Q: The target, a bacterial GntR family transcriptional regulator, has this sequence: MQFSDPRSIYLQLADAICDLILRGTYASAEKIPSVRELAGEAGVNPNTILRTVSHLTDQGILYNQRGVGTFVSENARETIMQQRKKTFLDEELTSFFKKIELLGIDFTDLAPLWSQWKAVRQEVRHENQ

The starting minibinder is: SAYDLLSPHEKEVFRKALEAYREGGYSPENLPPELFETPEDREDARLYLIYMPDEDEEEFLSQ

The predicted pose of the binder on its target:
Amino acid sequence: MQFSDPRSIYLQLADAICDLILRGTYASAEKIPSVRELAGEAGVNPNTILRTVSHLTDQGILYNQRGVGTFVSENARETIMQQRKKTFLDEELTSFFKKIELLGIDFTDLAPLWSQWKAVRQEVRHENQ
Amino acid sequence: SAYDLLSPHEKEVFRKALEAYREGGYSPENLPPELFETPEDREDARLYLIYMPDEDEEEFLSQ
């Protein structure tokens, strides 16, 4: 796979860091790895990491203490979740609504499908326990 | 250090940033644009001062 836009790479890295925060790998107030460590781990130029951490800092997910390091903000998880919900509602849900409108699917027809989806997931988890 | 991973041009931008900060008294936000060949270099310099000095500033100064 080939990356043709450096901006795209740093956004992908930003998402990866957010995933690690949501999983608990980086806890609130915890120092994240250094620019050197992140660049080495991701195989990218340090400038790409700098753009990544600056992006997350501008969003309030990280904060920096010069000479000490870059840290996970206290409300980082909430901020990430709110941003991801907004992106879903603004882009994916809109596309979904346009599709079901075109297909003539009434929204109320989706409730039993959702219930069925949940029931299947509960049955699978129960059997695997 | 992250400094060692930089290209020769990037290292020069870092040196200019450190000199402006330590000797010129400029903040990362107020770096003179005329010190840098491009606006992109100036932005890189700003980021170096904010995010890299926790490990690379000491190595640079110890040389």

Where do they meet?

A: The binder's second helix lies against target L50, V53 and S54 and hydrogen-bonds to N64 and R66. Its opening loop touches target V35, R36 and P46. All structures and binding effects here are computed, not measured.

Q: Is L5R+P53D a favourable change?

A: Yes, it is predicted to be, and becomes the running best. In the opening loop, L5 rested on target P46; R5 lies along target G43, V44 and N45, hydrogen-bonding to G43 and N45. Loop position 53 makes little contact either way. Arginine's reach may explain the gain, though the edits come together.

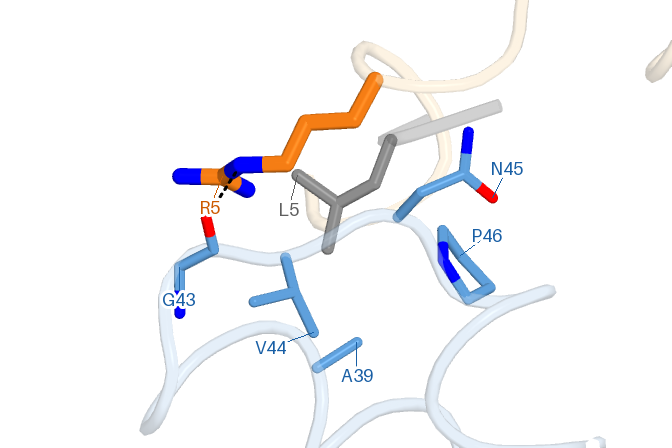
L5R near target G43, V44, N45 and P46, with the old binder overlaid on the new pose, the old side chain gray, the new orange and target residues blue. In every panel, a dashed line is a polar contact in that particular model; the discussion ignores those that don't recur across predictions.

Q: Does L49M reduce affinity?

A: Yes, predicted affinity falls. This second-helix position keeps its backbone bond to target R66. Binder F14 leaves target N47 and L50, but the cause of the decline is unclear.

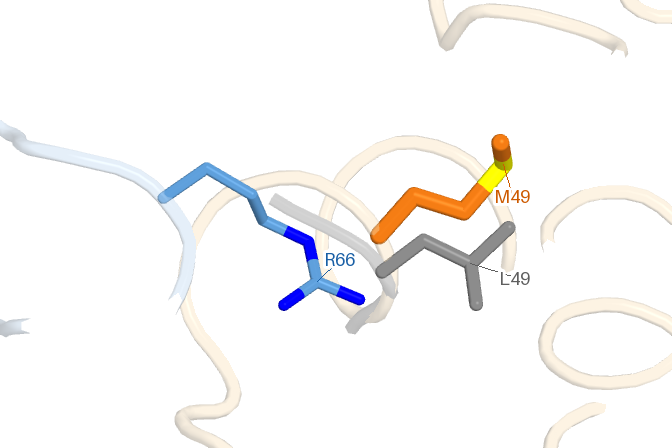
L49M beside target R66.

Q: Rate I50L: helps, hurts, or neutral?

A: Neutral in the prediction, so I50 stays. Both residues bond to target N64 through their backbone, which may be why a similar side chain is tolerated.

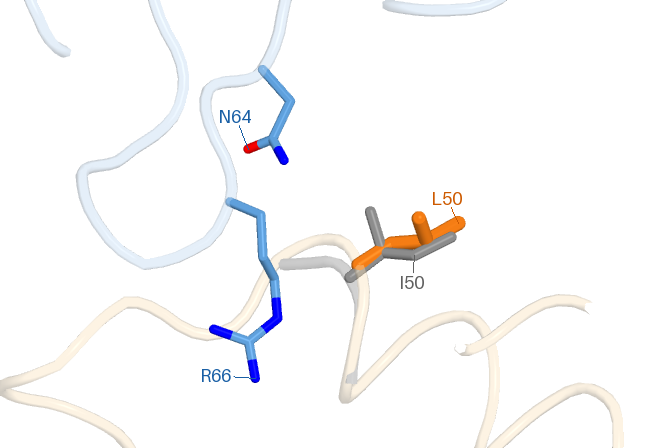
I50L beside target N64 and R66.

Q: Which direction does binding move with L47I?

A: Sharply downward, as modelled. Binder L47, in the second helix, packs against target L50, R51 and S54; isoleucine loses R51. Branching close to the backbone may fit this surface poorly.

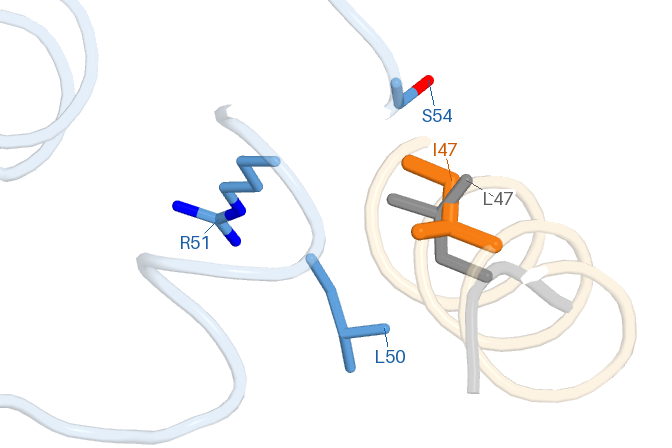
L47I with target L50, R51 and S54.

Q: Is L47T+D56E a stronger binder than the running best?

A: No, it is predicted to be far weaker, with no reliable placement on the target. The edits replace that same leucine and a third-helix aspartate that salt-bridges target R36. Either could be responsible.

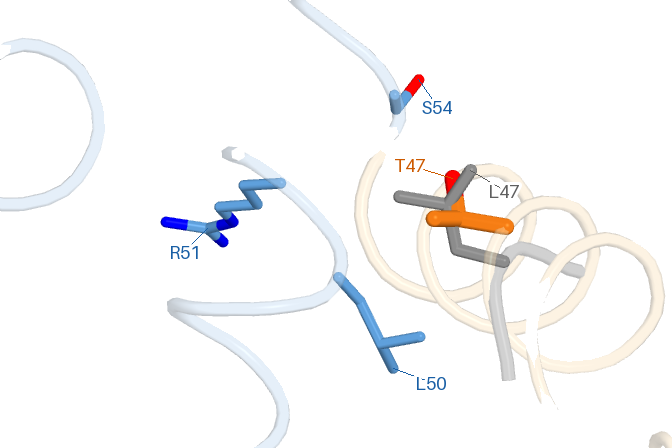
L47T with target L50, R51 and S54.

Q: After L6Y, does the binder hold on more or less avidly?

A: Much less, the prediction suggests. L6, in the opening loop, packs against target P46, whereas the tyrosine candidate has no dependable pose. Its ring may be too bulky.

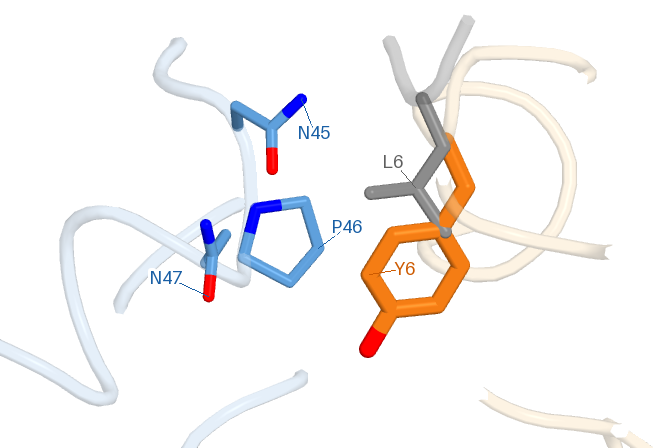
L6Y near target N45, P46 and N47.

Q: Is L6F+L47V favourable?

A: No, it is computed to be strongly unfavourable, and its position is uncertain. The leucines that met target P46 and L50 are both replaced. This echoes the trouble with a ring at 6 and early branching at 47, without separating them.

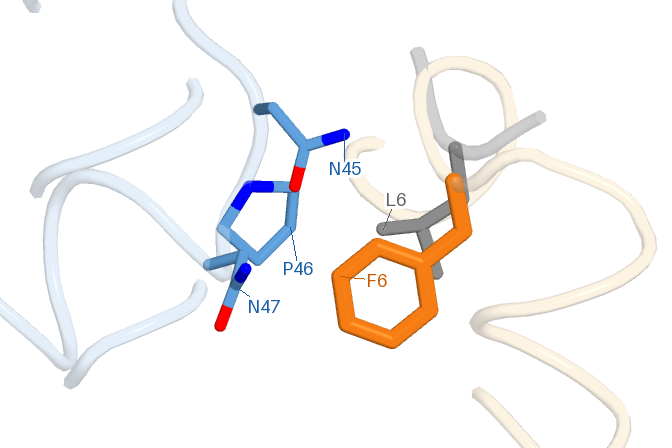
L6F near target N45, P46 and N47.

Q: Does R5D+Y21D reduce affinity?

A: Yes, modelled affinity decreases. D5 only grazes target N45 and P46, losing arginine's hydrogen bonds. In the first helix, D21 trades tyrosine's packing and hydrogen bond with target R66 for a salt bridge. Either edit may contribute.

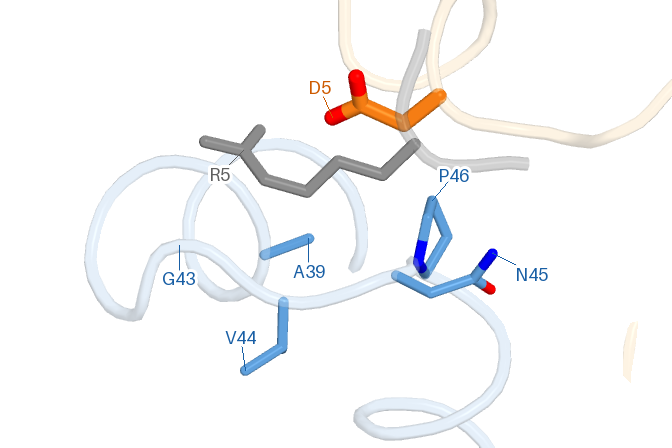
R5D near target G43, V44, N45 and P46.

Q: Does E55Q help, hurt, or do neither?

A: It hurts greatly in the prediction, leaving no trustworthy pose. E55, in the third helix, salt-bridges target R36. Glutamine is similar in size but uncharged, so the charge probably matters.

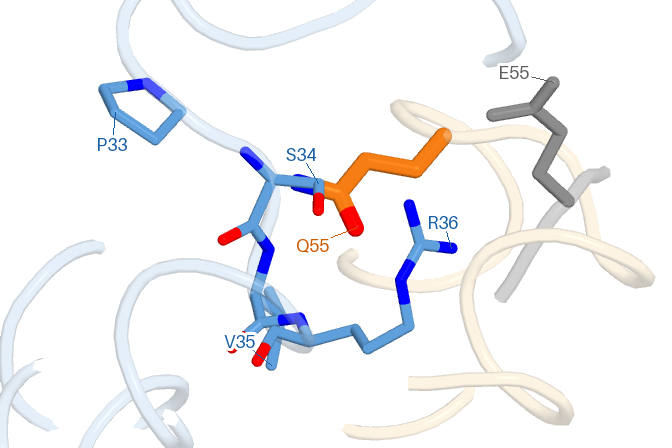
E55Q, overlaid on the earlier pose, near target S34, V35 and R36.

Q: Which way does binding go with Y48R+E59R?

A: Steeply down, by computation, with no convincing complex. Binder Y48 only brushed target L50, while E59 salt-bridged target R36. Arginine at 59 could repel R36, but that edit is not isolated.

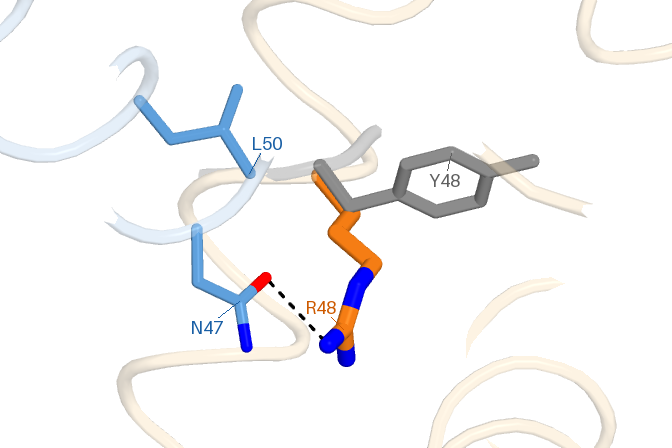
Y48R near target N47 and L50.

Q: Is Y51T stronger than the running best?

A: No, weaker as predicted. Y51, in the second helix, covers target L50, V53, S54 and N64 and hydrogen-bonds to T57. Threonine touches target V35, L50 and V53 but seems too short for the rest. Binder I50 also loses its bond to target N64.

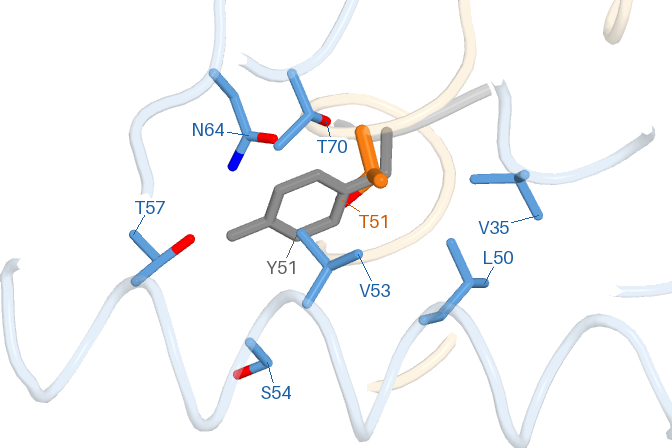
Y51T with target V35, L50, V53, S54, T57 and N64.

Q: With D56S, is binding more or less avid?

A: Far less, in the model, and no pose is reliable. Serine cannot reproduce aspartate's salt bridge to target R36, again suggesting a need for negative charge.

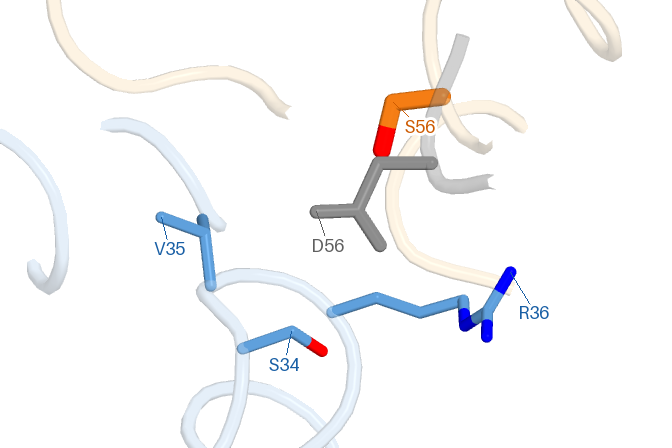
D56S near target S34, V35 and R36.

Q: Is R5G a favourable edit?

A: No, it is predicted to be very unfavourable. Glycine loses the contacts with target G43 and V44 and scarcely reaches N45 or P46. The long side chain probably anchors this loop.

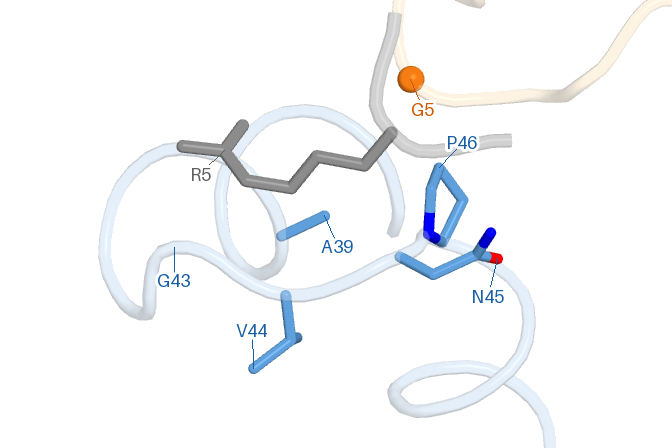
R5G near target G43, V44, N45 and P46.

Q: Does R5V+D56E lower affinity?

A: Yes, computed affinity drops steeply. V5 packs only against target P46. E56 touches target R36 and bonds to its backbone, but lacks the salt bridge despite keeping the charge. Both losses could count.

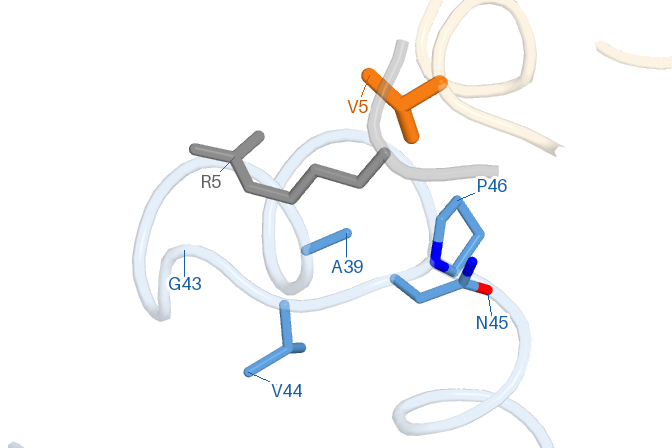
R5V near target G43, V44, N45 and P46.

Q: How does A2I+F14N rate?

A: It hurts badly, as modelled. I2 adds target R36 and P46 to alanine's contact with A39. In the first helix, F14 packed against target N47 and L50, while N14 hardly meets N47. Losing the ring or crowding the opening loop could explain it.

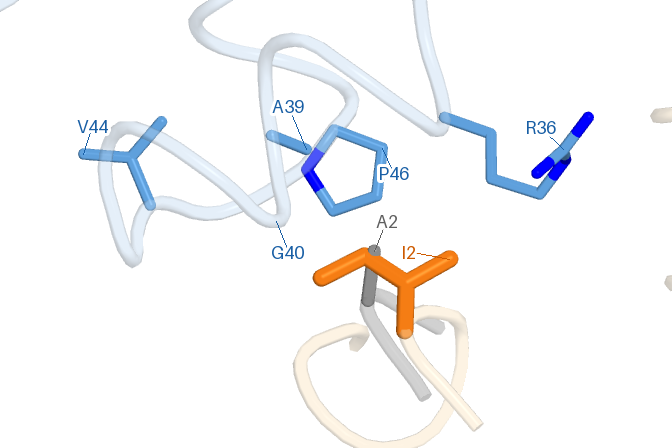
A2I with target R36, A39 and P46.

Q: Where does binding move with A2K+I50V?

A: Far downward in the prediction, without a credible pose. Binder A2 touched target A39, and I50 bonded to target N64. Lysine near target R36 may be unwelcome, but valine's part is unknown.

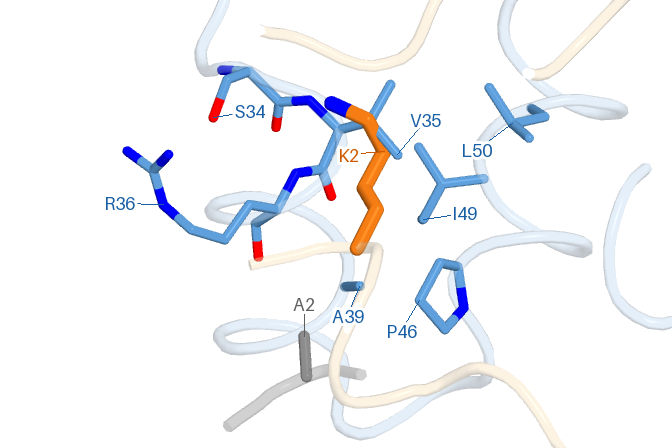
A2K, overlaid on the earlier pose, near target V35, R36, A39 and P46.

Q: Does L49Y bind more strongly than the running best?

A: No, it is predicted to be weaker. Tyrosine keeps the backbone bond to target R66 and adds packing and another hydrogen bond. Yet, as with methionine, binder F14 leaves target N47 and L50, so replacing this leucine may shift the fit elsewhere.

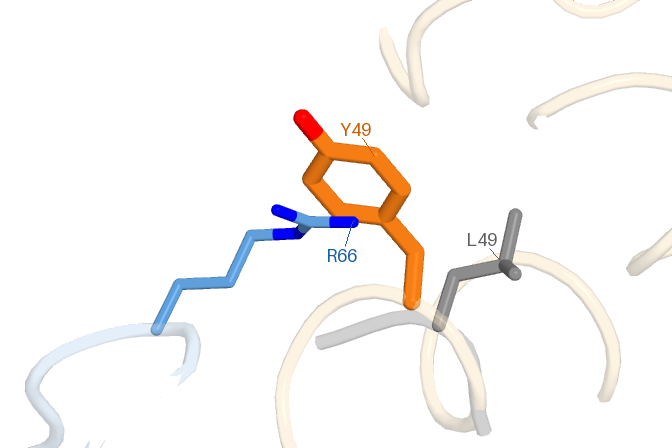
L49Y beside target R66.

Q: After Y3F, is binding more or less avid?

A: More avid, the model suggests, and this becomes the running best. Without its hydroxyl, this opening-loop ring packs against target R36 instead of P46. Binder D53 gains a salt bridge to target K31, and binder D54 a backbone bond to target G67. These may outweigh the salt bridge E59 loses with target R36.

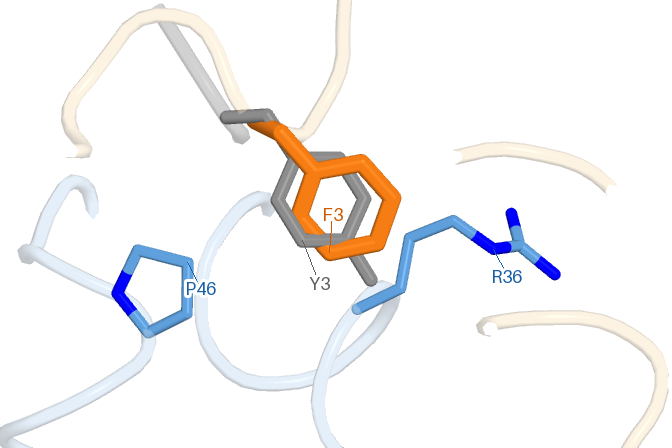
Y3F with target R36 and P46.

Q: Is R5K favourable?

A: It is predicted to be neutral, so R5 stays. Lysine loses the hydrogen bond to target G43 but keeps the packing along G43, V44 and N45 and the backbone bond to N45. A long, positive side chain appears sufficient.

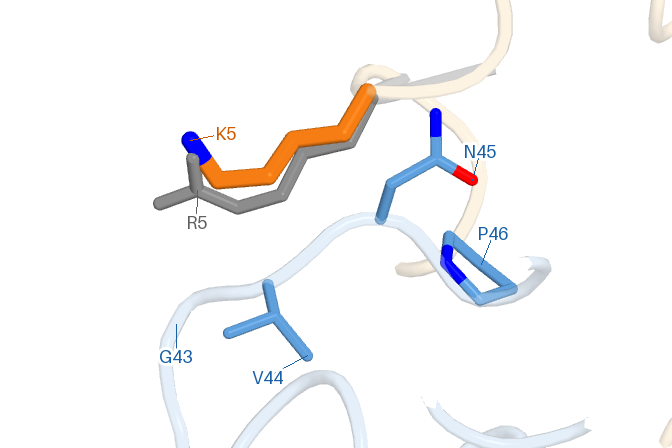
R5K near target G43, V44, N45 and P46.

Q: Which design is best overall?

A: The one carrying Y3F+L5R+P53D, predicted to bind far better than the start, with a confidently modelled interface: SAFDRLSPHEKEVFRKALEAYREGGYSPENLPPELFETPEDREDARLYLIYMDDEDEEEFLSQ

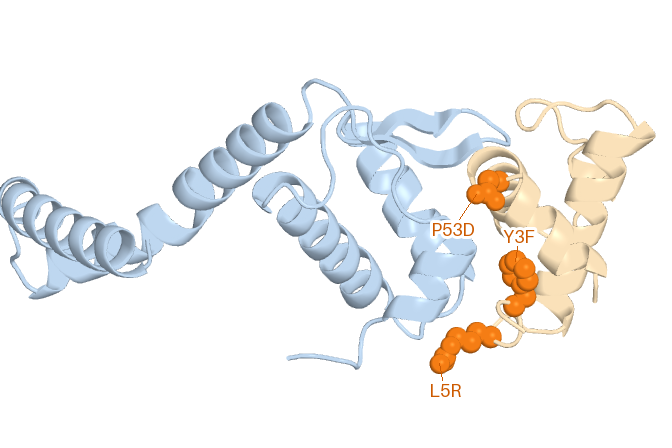
The final complex, with the target pale blue, the binder pale orange and side chains that differ from the start as orange spheres.

Q: What does this target want from a binder?

A: The predictions favour an opening loop with phenylalanine at 3 against target R36, arginine or lysine at 5 along target G43 to N45, and leucine at 6 on target P46. In the second helix, they favour leucine at 47 and tyrosine at 51 around target L50. Leucine at 49 and isoleucine or leucine at 50 present their backbones to target R66 and N64.

They also favour acidic residues facing the target's positive charges, especially binder E55 and D56 at target R36. Binder D53 pairs with target K31, and binder D54 and E57 with target R66.

The predictions argue against neutralising 55 or 56, short side chains at 5 or 51, rings at 6, early branching at 47, and methionine or tyrosine at 49, even where the edit adds contacts.